Client: The target is Cupin type-2 domain-containing protein.

Target sequence: MAAAPVVKSLAEITPHYIGENRTVRLAVLSGPADGSSTTVVLEIWEPGGSQPDNSHEESTETFVVLQGTARAHSDEHVADLVAGNVIVLPATSVHHIVNSSPTERLYTITVMENDGGFADLILTGPEAFLDDADAAVLGAVLTGV

Starting minibinder: MDKLVDSGEINGYKYWIYEMDEVDEDYKDRYYLKFYLDGGKHRFSAKTEEKAKKLAEALLSNL

In silico complex, binder last:
């Protein structure tokens, strides 16, 4: 008999910063604590925000742009993304994403195919919070389904 | 060929810091941190060796 489904609301999830970066807030929506080897993260990128280049040997990463604009770098490739775009970054690719707006936040859903300890890197980072601007964007996105 | 410039252990986790041999003209980071968690290899870039070390401390100290 399979386990019961896990149901969460975004209001119950605390976002965190990772490492020394303070321009991107990460909220783990699902992952190992829910019995999943795949990790799903909501990411909120301040204007001009970016992460260092990173790579994960055993995980494909998928980014879904919910609102805002981004420039993605993956090895020698570059892509400009807008809301509704999806990019799939292959395992072992060295990549980073930049919020390409000087004024607007970027909202993405990021899927790590295999967690590899990544959720713990987030959850042990400093706590952050969602603000009213985030609630306006995320409520509209969630209620528009 | 990337050059190992530092390695050590934080909170029981081994890490390595490399200086990159070649980078594209638009790429600003010259170093990266490498470590393993749950069998997965993770790599994060940094502008300086010192920043790579601080990143290792920030990521690994509280696991």
């Amino acid at each position: 008999m399979a386990a019961a489904p896990v149901v969460k609301s975004l209001a119950e999830i605390t976002p965190h910063y990772i490492g020394e970066n303070r321009t991107v807030r990460l909220a783990v929506l699902s992952g190992p604590a829910d019995g999943s080897s795949t990790t799903v993260v909501l990411e909120i990128w301040e204007p001009g925000g970016s992460q260092p280049d990173n790579s994960h040997e055993e995980s494909t990463e998928t980014f879904v742009v919910l609102q805002g604009t981004a420039r993605a770098h993956s090895d020698e490739h570059v892509a400009d993304l807008v809301a509704g775009n999806v990019i799939v970054l292959p395992a072992t690719s060295v990549h980073h994403i930049v919020n390409s707006s000087p004024t607007e936040r970027l909202y993405t859903i990021t899927v790590m195919e295999n967690d590899g300890g990544f959720a713990d890197l987030i959850l042990t980072g400093p706590e952050a919070f969602l603000d009213d601007a985030d609630a306006a964007v995320l409520g509209a996105v969630l209620t528009g389904v | 060929m990337d050059k190992l410039v530092d390695s050590g252990e934080i909170n029981g986790y081994k890490y390595w810091i490399y200086e990159m041999d070649e980078v594209d003209e638009d790429y600003k980071d010259r170093y990266y941190l490498k470590f393993y968690l749950d069998g997965g290899k993770h790599r994060f870039s940094a502008k300086t060796e010192e920043k790579a070390k601080k990143l290792a401390e920030a990521l690994l100290s509280n696991l």

Consultant: Every structure and binding effect here comes from predicted complexes and their computed interfaces, not from measurement.

Client: What happens with arginine in place of the binder's Tyr27, together with threonine in place of Asp38?

Consultant: This variant is predicted to bind better. Tyr27, in a loop, hydrogen-bonds to target Asp53; arginine instead bonds to target Ser50 and the Gln51 backbone, and lies against Pro52 and His96. Thr38 has no steady contact, but the edit removes a negative charge near target Asp115, plausibly easing repulsion. Neither edit can be credited alone, and both carry forward.

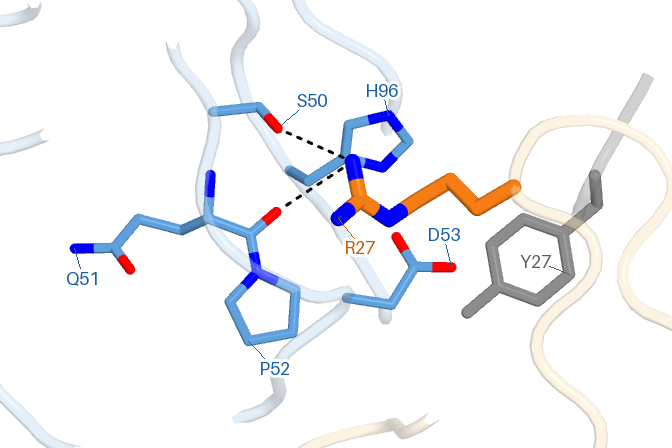
Arginine in place of Tyr27, with the old side chain gray, the new one orange, and target Ser50, Gln51, Pro52, Asp53 and His96 blue. In every panel, a dashed line is a polar contact in that particular model; only those that persist from model to model count as bonds in the text.

Client: And tryptophan in place of Phe35?

Consultant: It is predicted to bind worse than the best design so far. Either ring, on the binder's third strand, rests against target Leu121. Elsewhere, binder Arg27 trades its hydrogen bonds for a salt bridge with target Asp53, so the bulkier ring may shift how the binder sits.

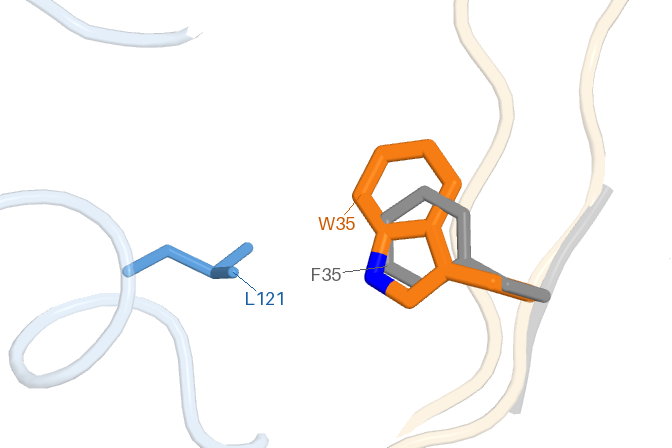
Tryptophan in place of Phe35, beside target Leu121.

Client: What about glutamine in place of Arg43?

Consultant: That is predicted to be harmless, though with no gain it is not kept. On the binder's fourth strand, both residues pair with target Ser55 backbone to backbone. This may be why losing the arginine's additional contact with Ser55 matters little.

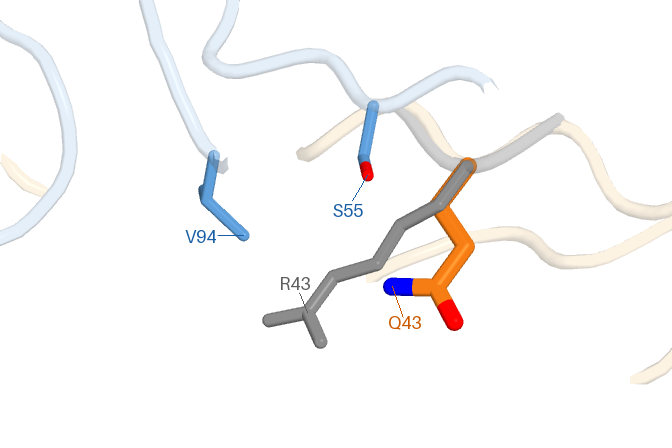
Glutamine in place of Arg43, near target Ser55 and Val94.

Client: How does isoleucine in place of Leu59 fare?

Consultant: It is predicted to bind far worse. From the binder's helix, Leu59 nestles against target Ile18, Gly19 and Leu121; with isoleucine, no reliable binding arrangement emerges. Both are hydrophobic, so branching closer to the backbone may spoil the fit or the helix.

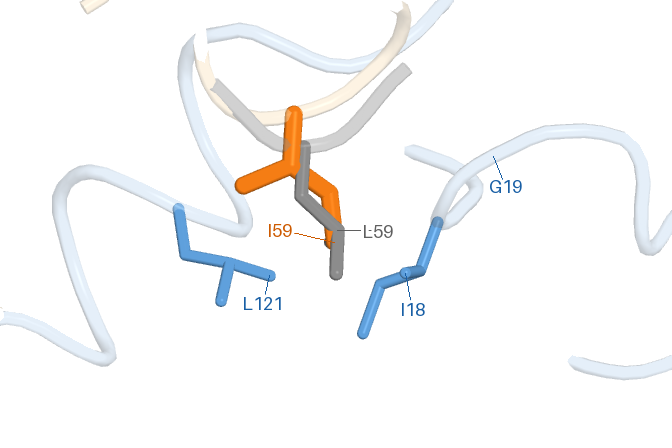
Isoleucine in place of Leu59, with target Ile18, Gly19 and Leu121.

Client: Aspartate in place of Phe44?

Consultant: This edit is computed to be highly unfavorable. Phe44, on the fourth strand, leans on target Asn54, and the variant cannot be placed on the target with any certainty. A negative charge may be poorly tolerated so near target Asp53.

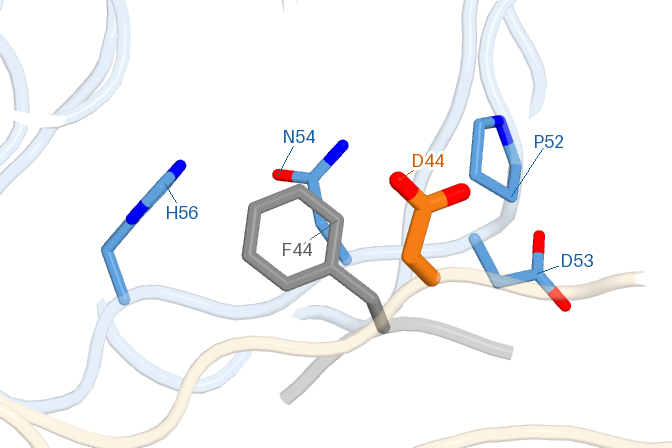
Aspartate in place of Phe44, with target Pro52, Asp53, Asn54 and His56.

Client: What does tryptophan in place of Arg27 do?

Consultant: It is predicted to be harmful. The ring contacts target Asp53 and His96, but the hydrogen bonds to Ser50 and Gln51 disappear. Aromatic surface seems a poor substitute for arginine's long, polar reach.

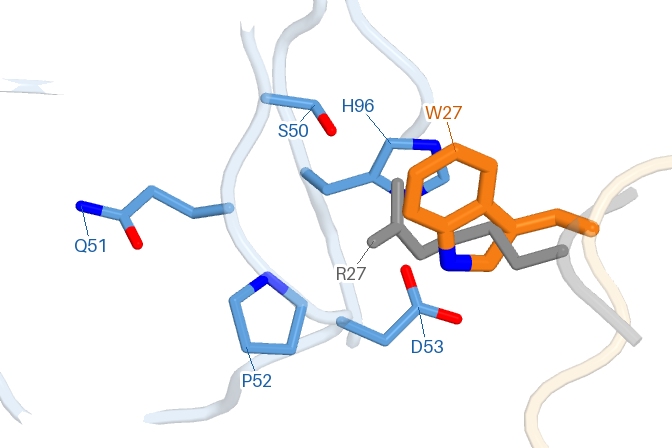
Tryptophan in place of Arg27, with target Ser50, Gln51, Pro52, Asp53 and His96.

Client: And methionine in place of Arg27?

Consultant: This variant is also predicted to bind worse. Methionine only grazes target Asp53 and makes none of arginine's hydrogen bonds. Length and flexibility apparently do not suffice without a donor group at the tip, and Arg27 stays.

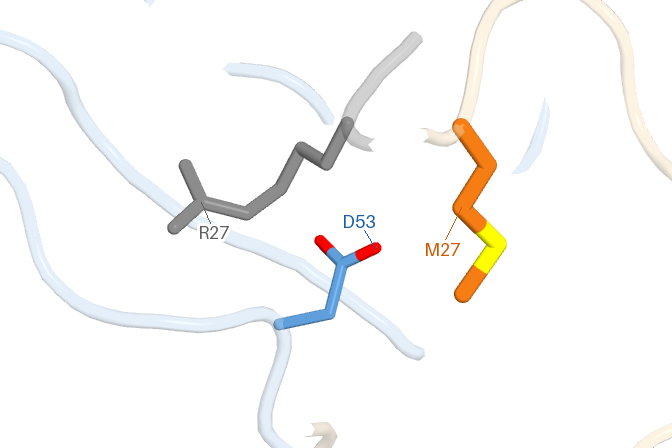
Methionine in place of Arg27 near target Asp53, with the old binder overlaid on the new pose.

Client: What about phenylalanine in place of Leu37, plus glutamine in place of Phe44?

Consultant: Together they are predicted to be very harmful. Leu37, on the third strand, sits against target Gly117 and Leu121, while binder Phe44 meets target Asn54. The variant yields no dependable complex, and the blame cannot be divided between the edits.

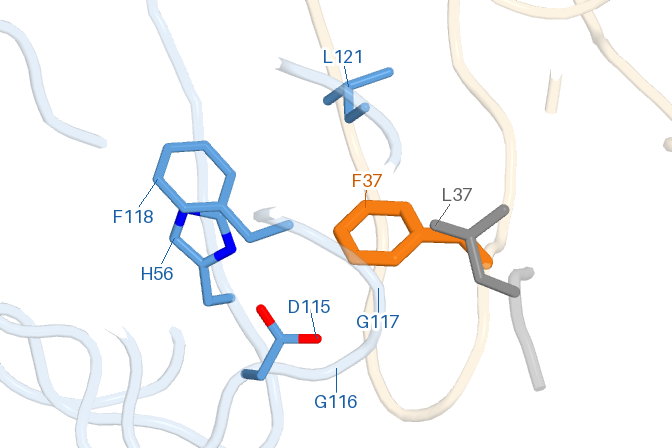
Phenylalanine in place of Leu37, with target residues including Gly116, Gly117 and Leu121.

Client: Tyrosine in place of Phe35?

Consultant: It is predicted to bind much worse, with no trustworthy placement on the target. Phe35 offers target Leu121 a nonpolar ring, and the added hydroxyl may be costly to bury. Taken with the tryptophan result, this suggests the site tolerates neither more bulk nor more polarity.

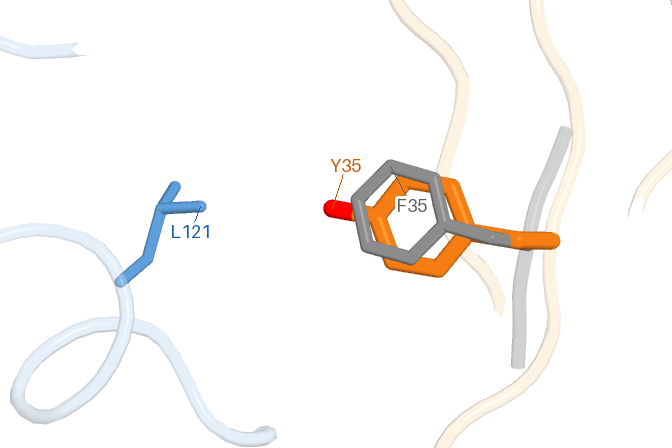
Tyrosine in place of Phe35, beside target Leu121.

Client: How about tyrosine in place of Leu37 and asparagine in place of Gly40?

Consultant: The pair is computed to be unfavorable. Tyr37 keeps the contact with target Gly117 and hydrogen-bonds to Asp120, but leaves Leu121. Asn40 bonds to the backbone of target Glu58, which glycine only brushes, while binder Lys41 loses its own bond to Glu58. The new polar contacts may not repay the lost hydrophobic one, but neither edit is isolated.

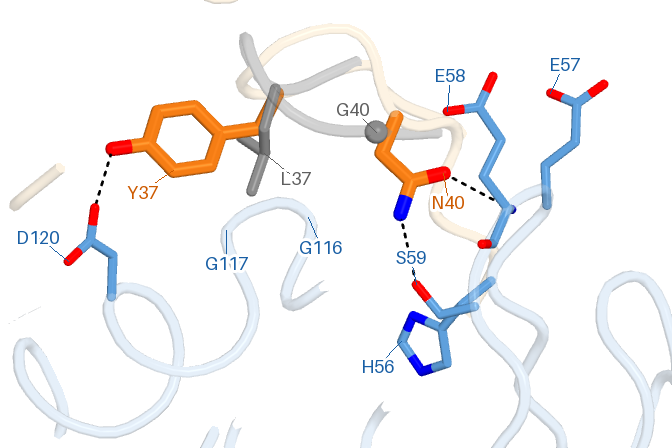
Tyrosine in place of Leu37 and asparagine in place of Gly40, with target residues including Glu58, Gly116, Gly117 and Asp120.

Client: Phenylalanine in place of Leu59?

Consultant: That variant is predicted to bind worse. The ring meets the same target residues as leucine, Ile18, Gly19 and Leu121, so the contacts do not explain the loss. As with isoleucine, shape may matter beyond hydrophobicity.

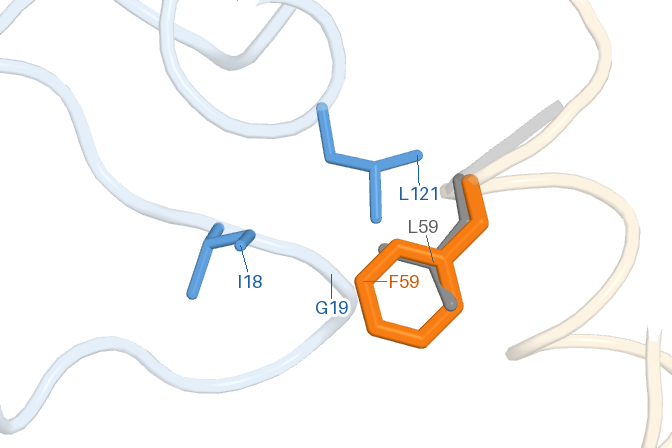
Phenylalanine in place of Leu59, with target Ile18, Gly19 and Leu121.

Client: What comes of proline in place of Leu63?

Consultant: It is predicted to be severely harmful. Leu63, the binder's last residue, lies against target Asp120 and Leu121, and with proline the docking becomes uncertain. Proline's short ring probably cannot supply the same hydrophobic reach.

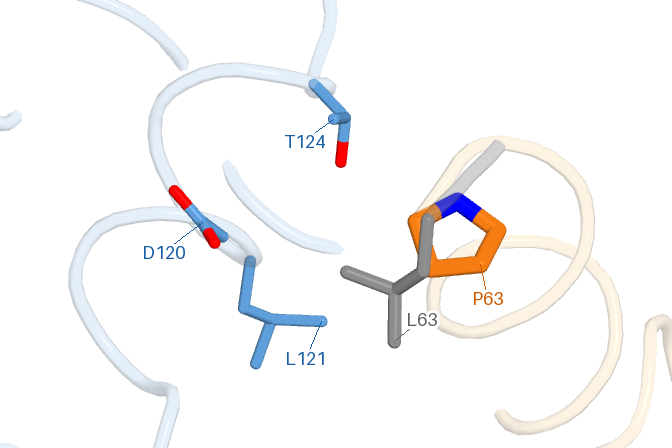
Proline in place of Leu63, with target Asp120, Leu121 and Thr124.

Client: And asparagine in place of Ser45?

Consultant: This edit is predicted to be helpful, and joins the best design so far. On the fourth strand, Asn45 keeps the backbone pairing with target Asp53 but loses serine's extra hydrogen bond to it. Meanwhile binder Arg27 swaps its bond to target Ser50 for one to His96, and binder Lys41 settles against target Glu58. The benefit may therefore be indirect.

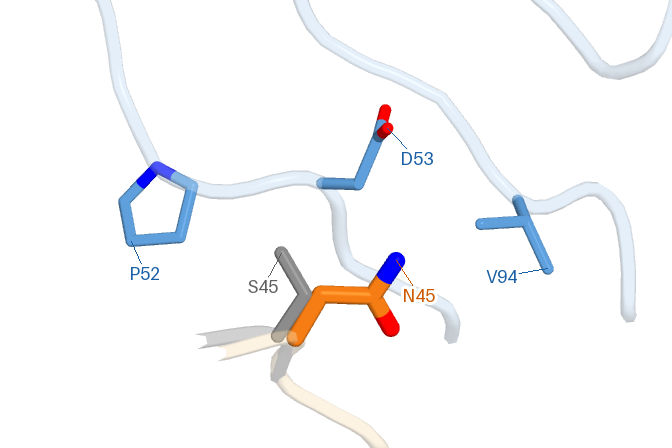
Asparagine in place of Ser45, with target Pro52, Asp53 and Val94.

Client: What about asparagine in place of Phe44?

Consultant: It is predicted to bind about as well, and Phe44 is retained. Asparagine only skims target Pro52, Asp53 and Asn54, and the binder's helix loses some contact with target Ile18 and Gly19. The ring thus seems dispensable, at least alongside Asn45, which points to charge as the trouble with the similarly sized aspartate.

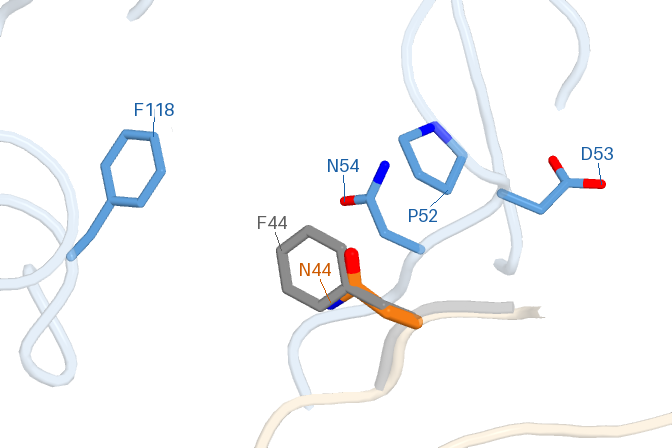
Asparagine in place of Phe44, with target Pro52, Asp53, Asn54 and Phe118.

Client: Asparagine in place of His42?

Consultant: The edit is computed to be unfavorable. From the fourth strand, His42 touches and hydrogen-bonds to both target His56 and the Gly116 backbone. Asparagine keeps only the bond to His56, and is perhaps too small to bridge the two stretches of the target.

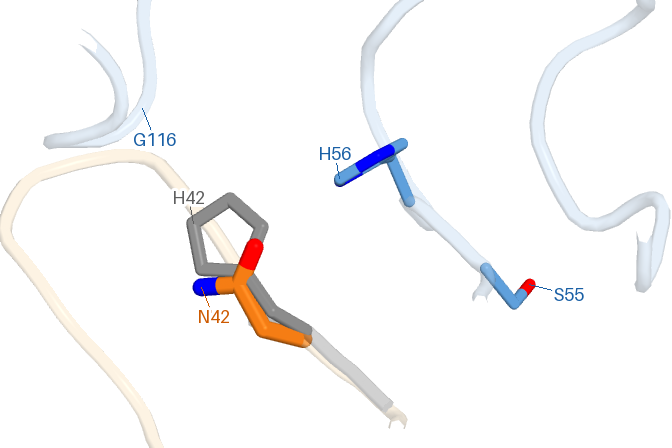
Asparagine in place of His42, with target Ser55, His56 and Gly116.

Client: How does arginine in place of Gly39 do?

Consultant: It is predicted to be harmful. Either residue makes only glancing contact around target Asn114 and Gly116, and arginine forms no salt bridge with nearby Glu58. The contacts give no clear cause; this binder loop may need glycine's flexibility.

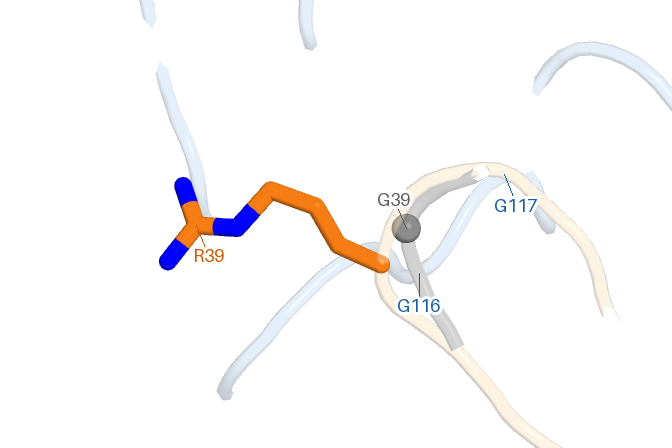
Arginine in place of Gly39, near target Gly116 and Gly117.

Client: And glutamine in place of Gly40?

Consultant: This variant is predicted to bind better, and becomes the best design so far. Glycine's backbone bond to target Gly116 gives way to hydrogen bonds with the backbones of target Glu57, Glu58 and Ser59, and with the Ser59 side chain. Glutamine's amide both donates and accepts, which likely suits this polar loop. Binder Thr38 also comes to rest on target Gly116, and binder Lys41 shifts a bond from target Glu58 to Glu57.

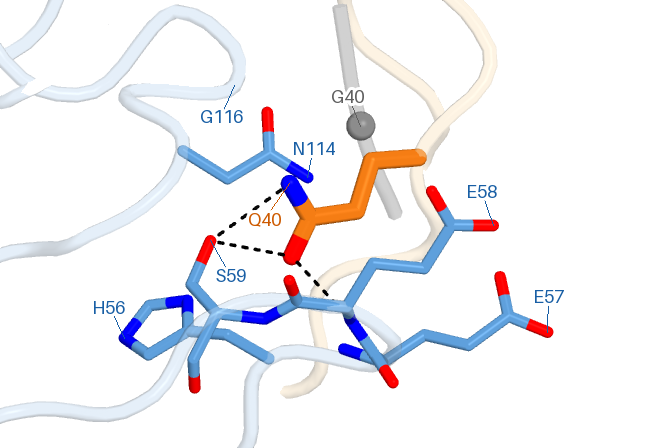
Glutamine in place of Gly40, with target residues including Glu57, Glu58, Ser59 and Gly116.

Client: Glycine in place of Leu37?

Consultant: That is computed to be strongly unfavorable. Without a side chain, the contacts with target Gly117 and Leu121 vanish, leaving a faint touch on Gly116. Binder Gln40 also loses its bond to the side chain of target Ser59, suggesting that leucine helps position its neighbours.

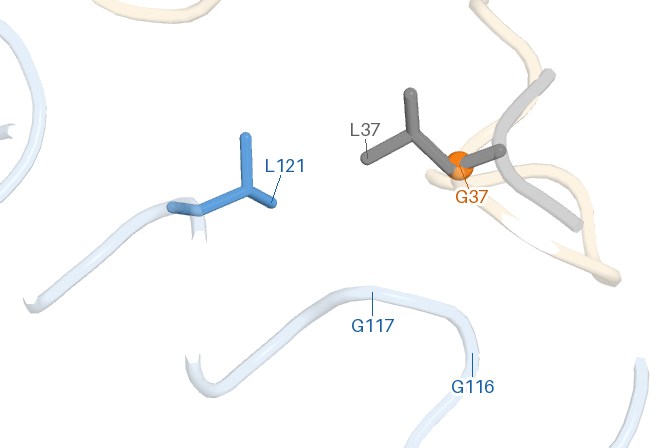
Glycine in place of Leu37, with target Gly116, Gly117 and Leu121.

Client: What about arginine in place of Leu63?

Consultant: It is predicted to bind far worse. Arginine gains a salt bridge with target Asp120 but gives up leucine's snug contact with Asp120 and Leu121. As with proline, the likely cost is lost hydrophobic cover, which the charge pair does not repay.

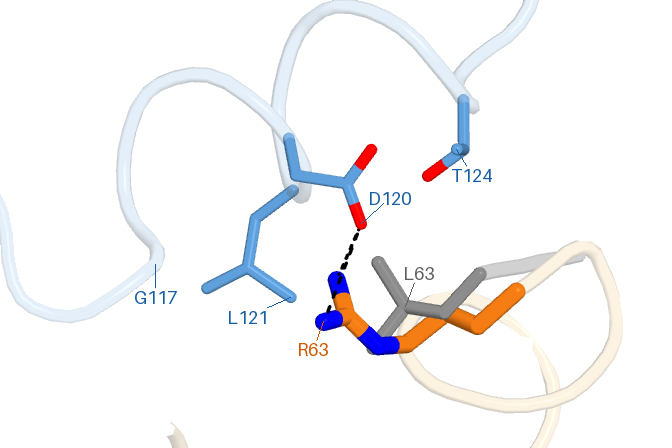
Arginine in place of Leu63, with target Gly117, Asp120, Leu121 and Thr124.

Client: Which design is best overall?

Consultant: The one with arginine in place of Tyr27, threonine in place of Asp38, glutamine in place of Gly40 and asparagine in place of Ser45. It is predicted to bind far better than the start, with a confidently modelled interface.

Final sequence: MDKLVDSGEINGYKYWIYEMDEVDEDRKDRYYLKFYLTGQKHRFNAKTEEKAKKLAEALLSNL

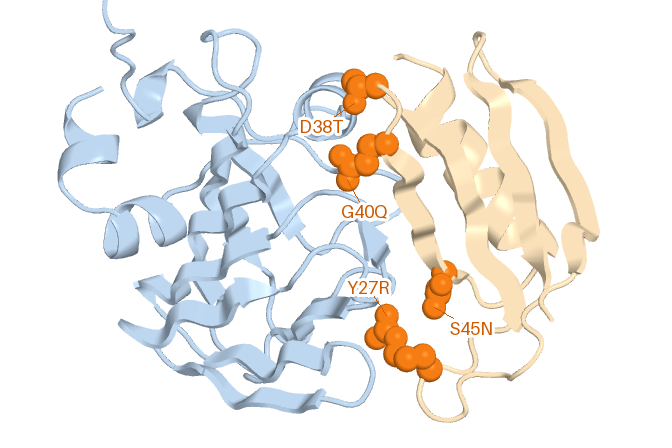
The whole final complex, with the target pale blue, the binder pale orange and the side chains that differ from the start as orange spheres.

Client: So what does this target want from a binder?

Consultant: The predictions favor a strand whose positions 41, 43 and 45 pair with the backbone of target Glu57, Ser55 and Asp53. Along it, they prefer glutamine at 40 to reach the polar loop, histidine at 42 to bridge target His56 and Gly116, and asparagine at 45. Glutamine at 43 and asparagine at 44 are tolerated.

Around target Leu121, they favor closely fitting hydrophobic side chains: binder Phe35, Leu37, Leu59 and Leu63. In the binder's loops, they favor arginine's hydrogen bonding at 27 and possibly an uncharged residue at 38.

They argue against aspartate at 44, arginine at 39, and resizing, reshaping or adding polarity to that hydrophobic group, even when doing so offers a new hydrogen bond or salt bridge.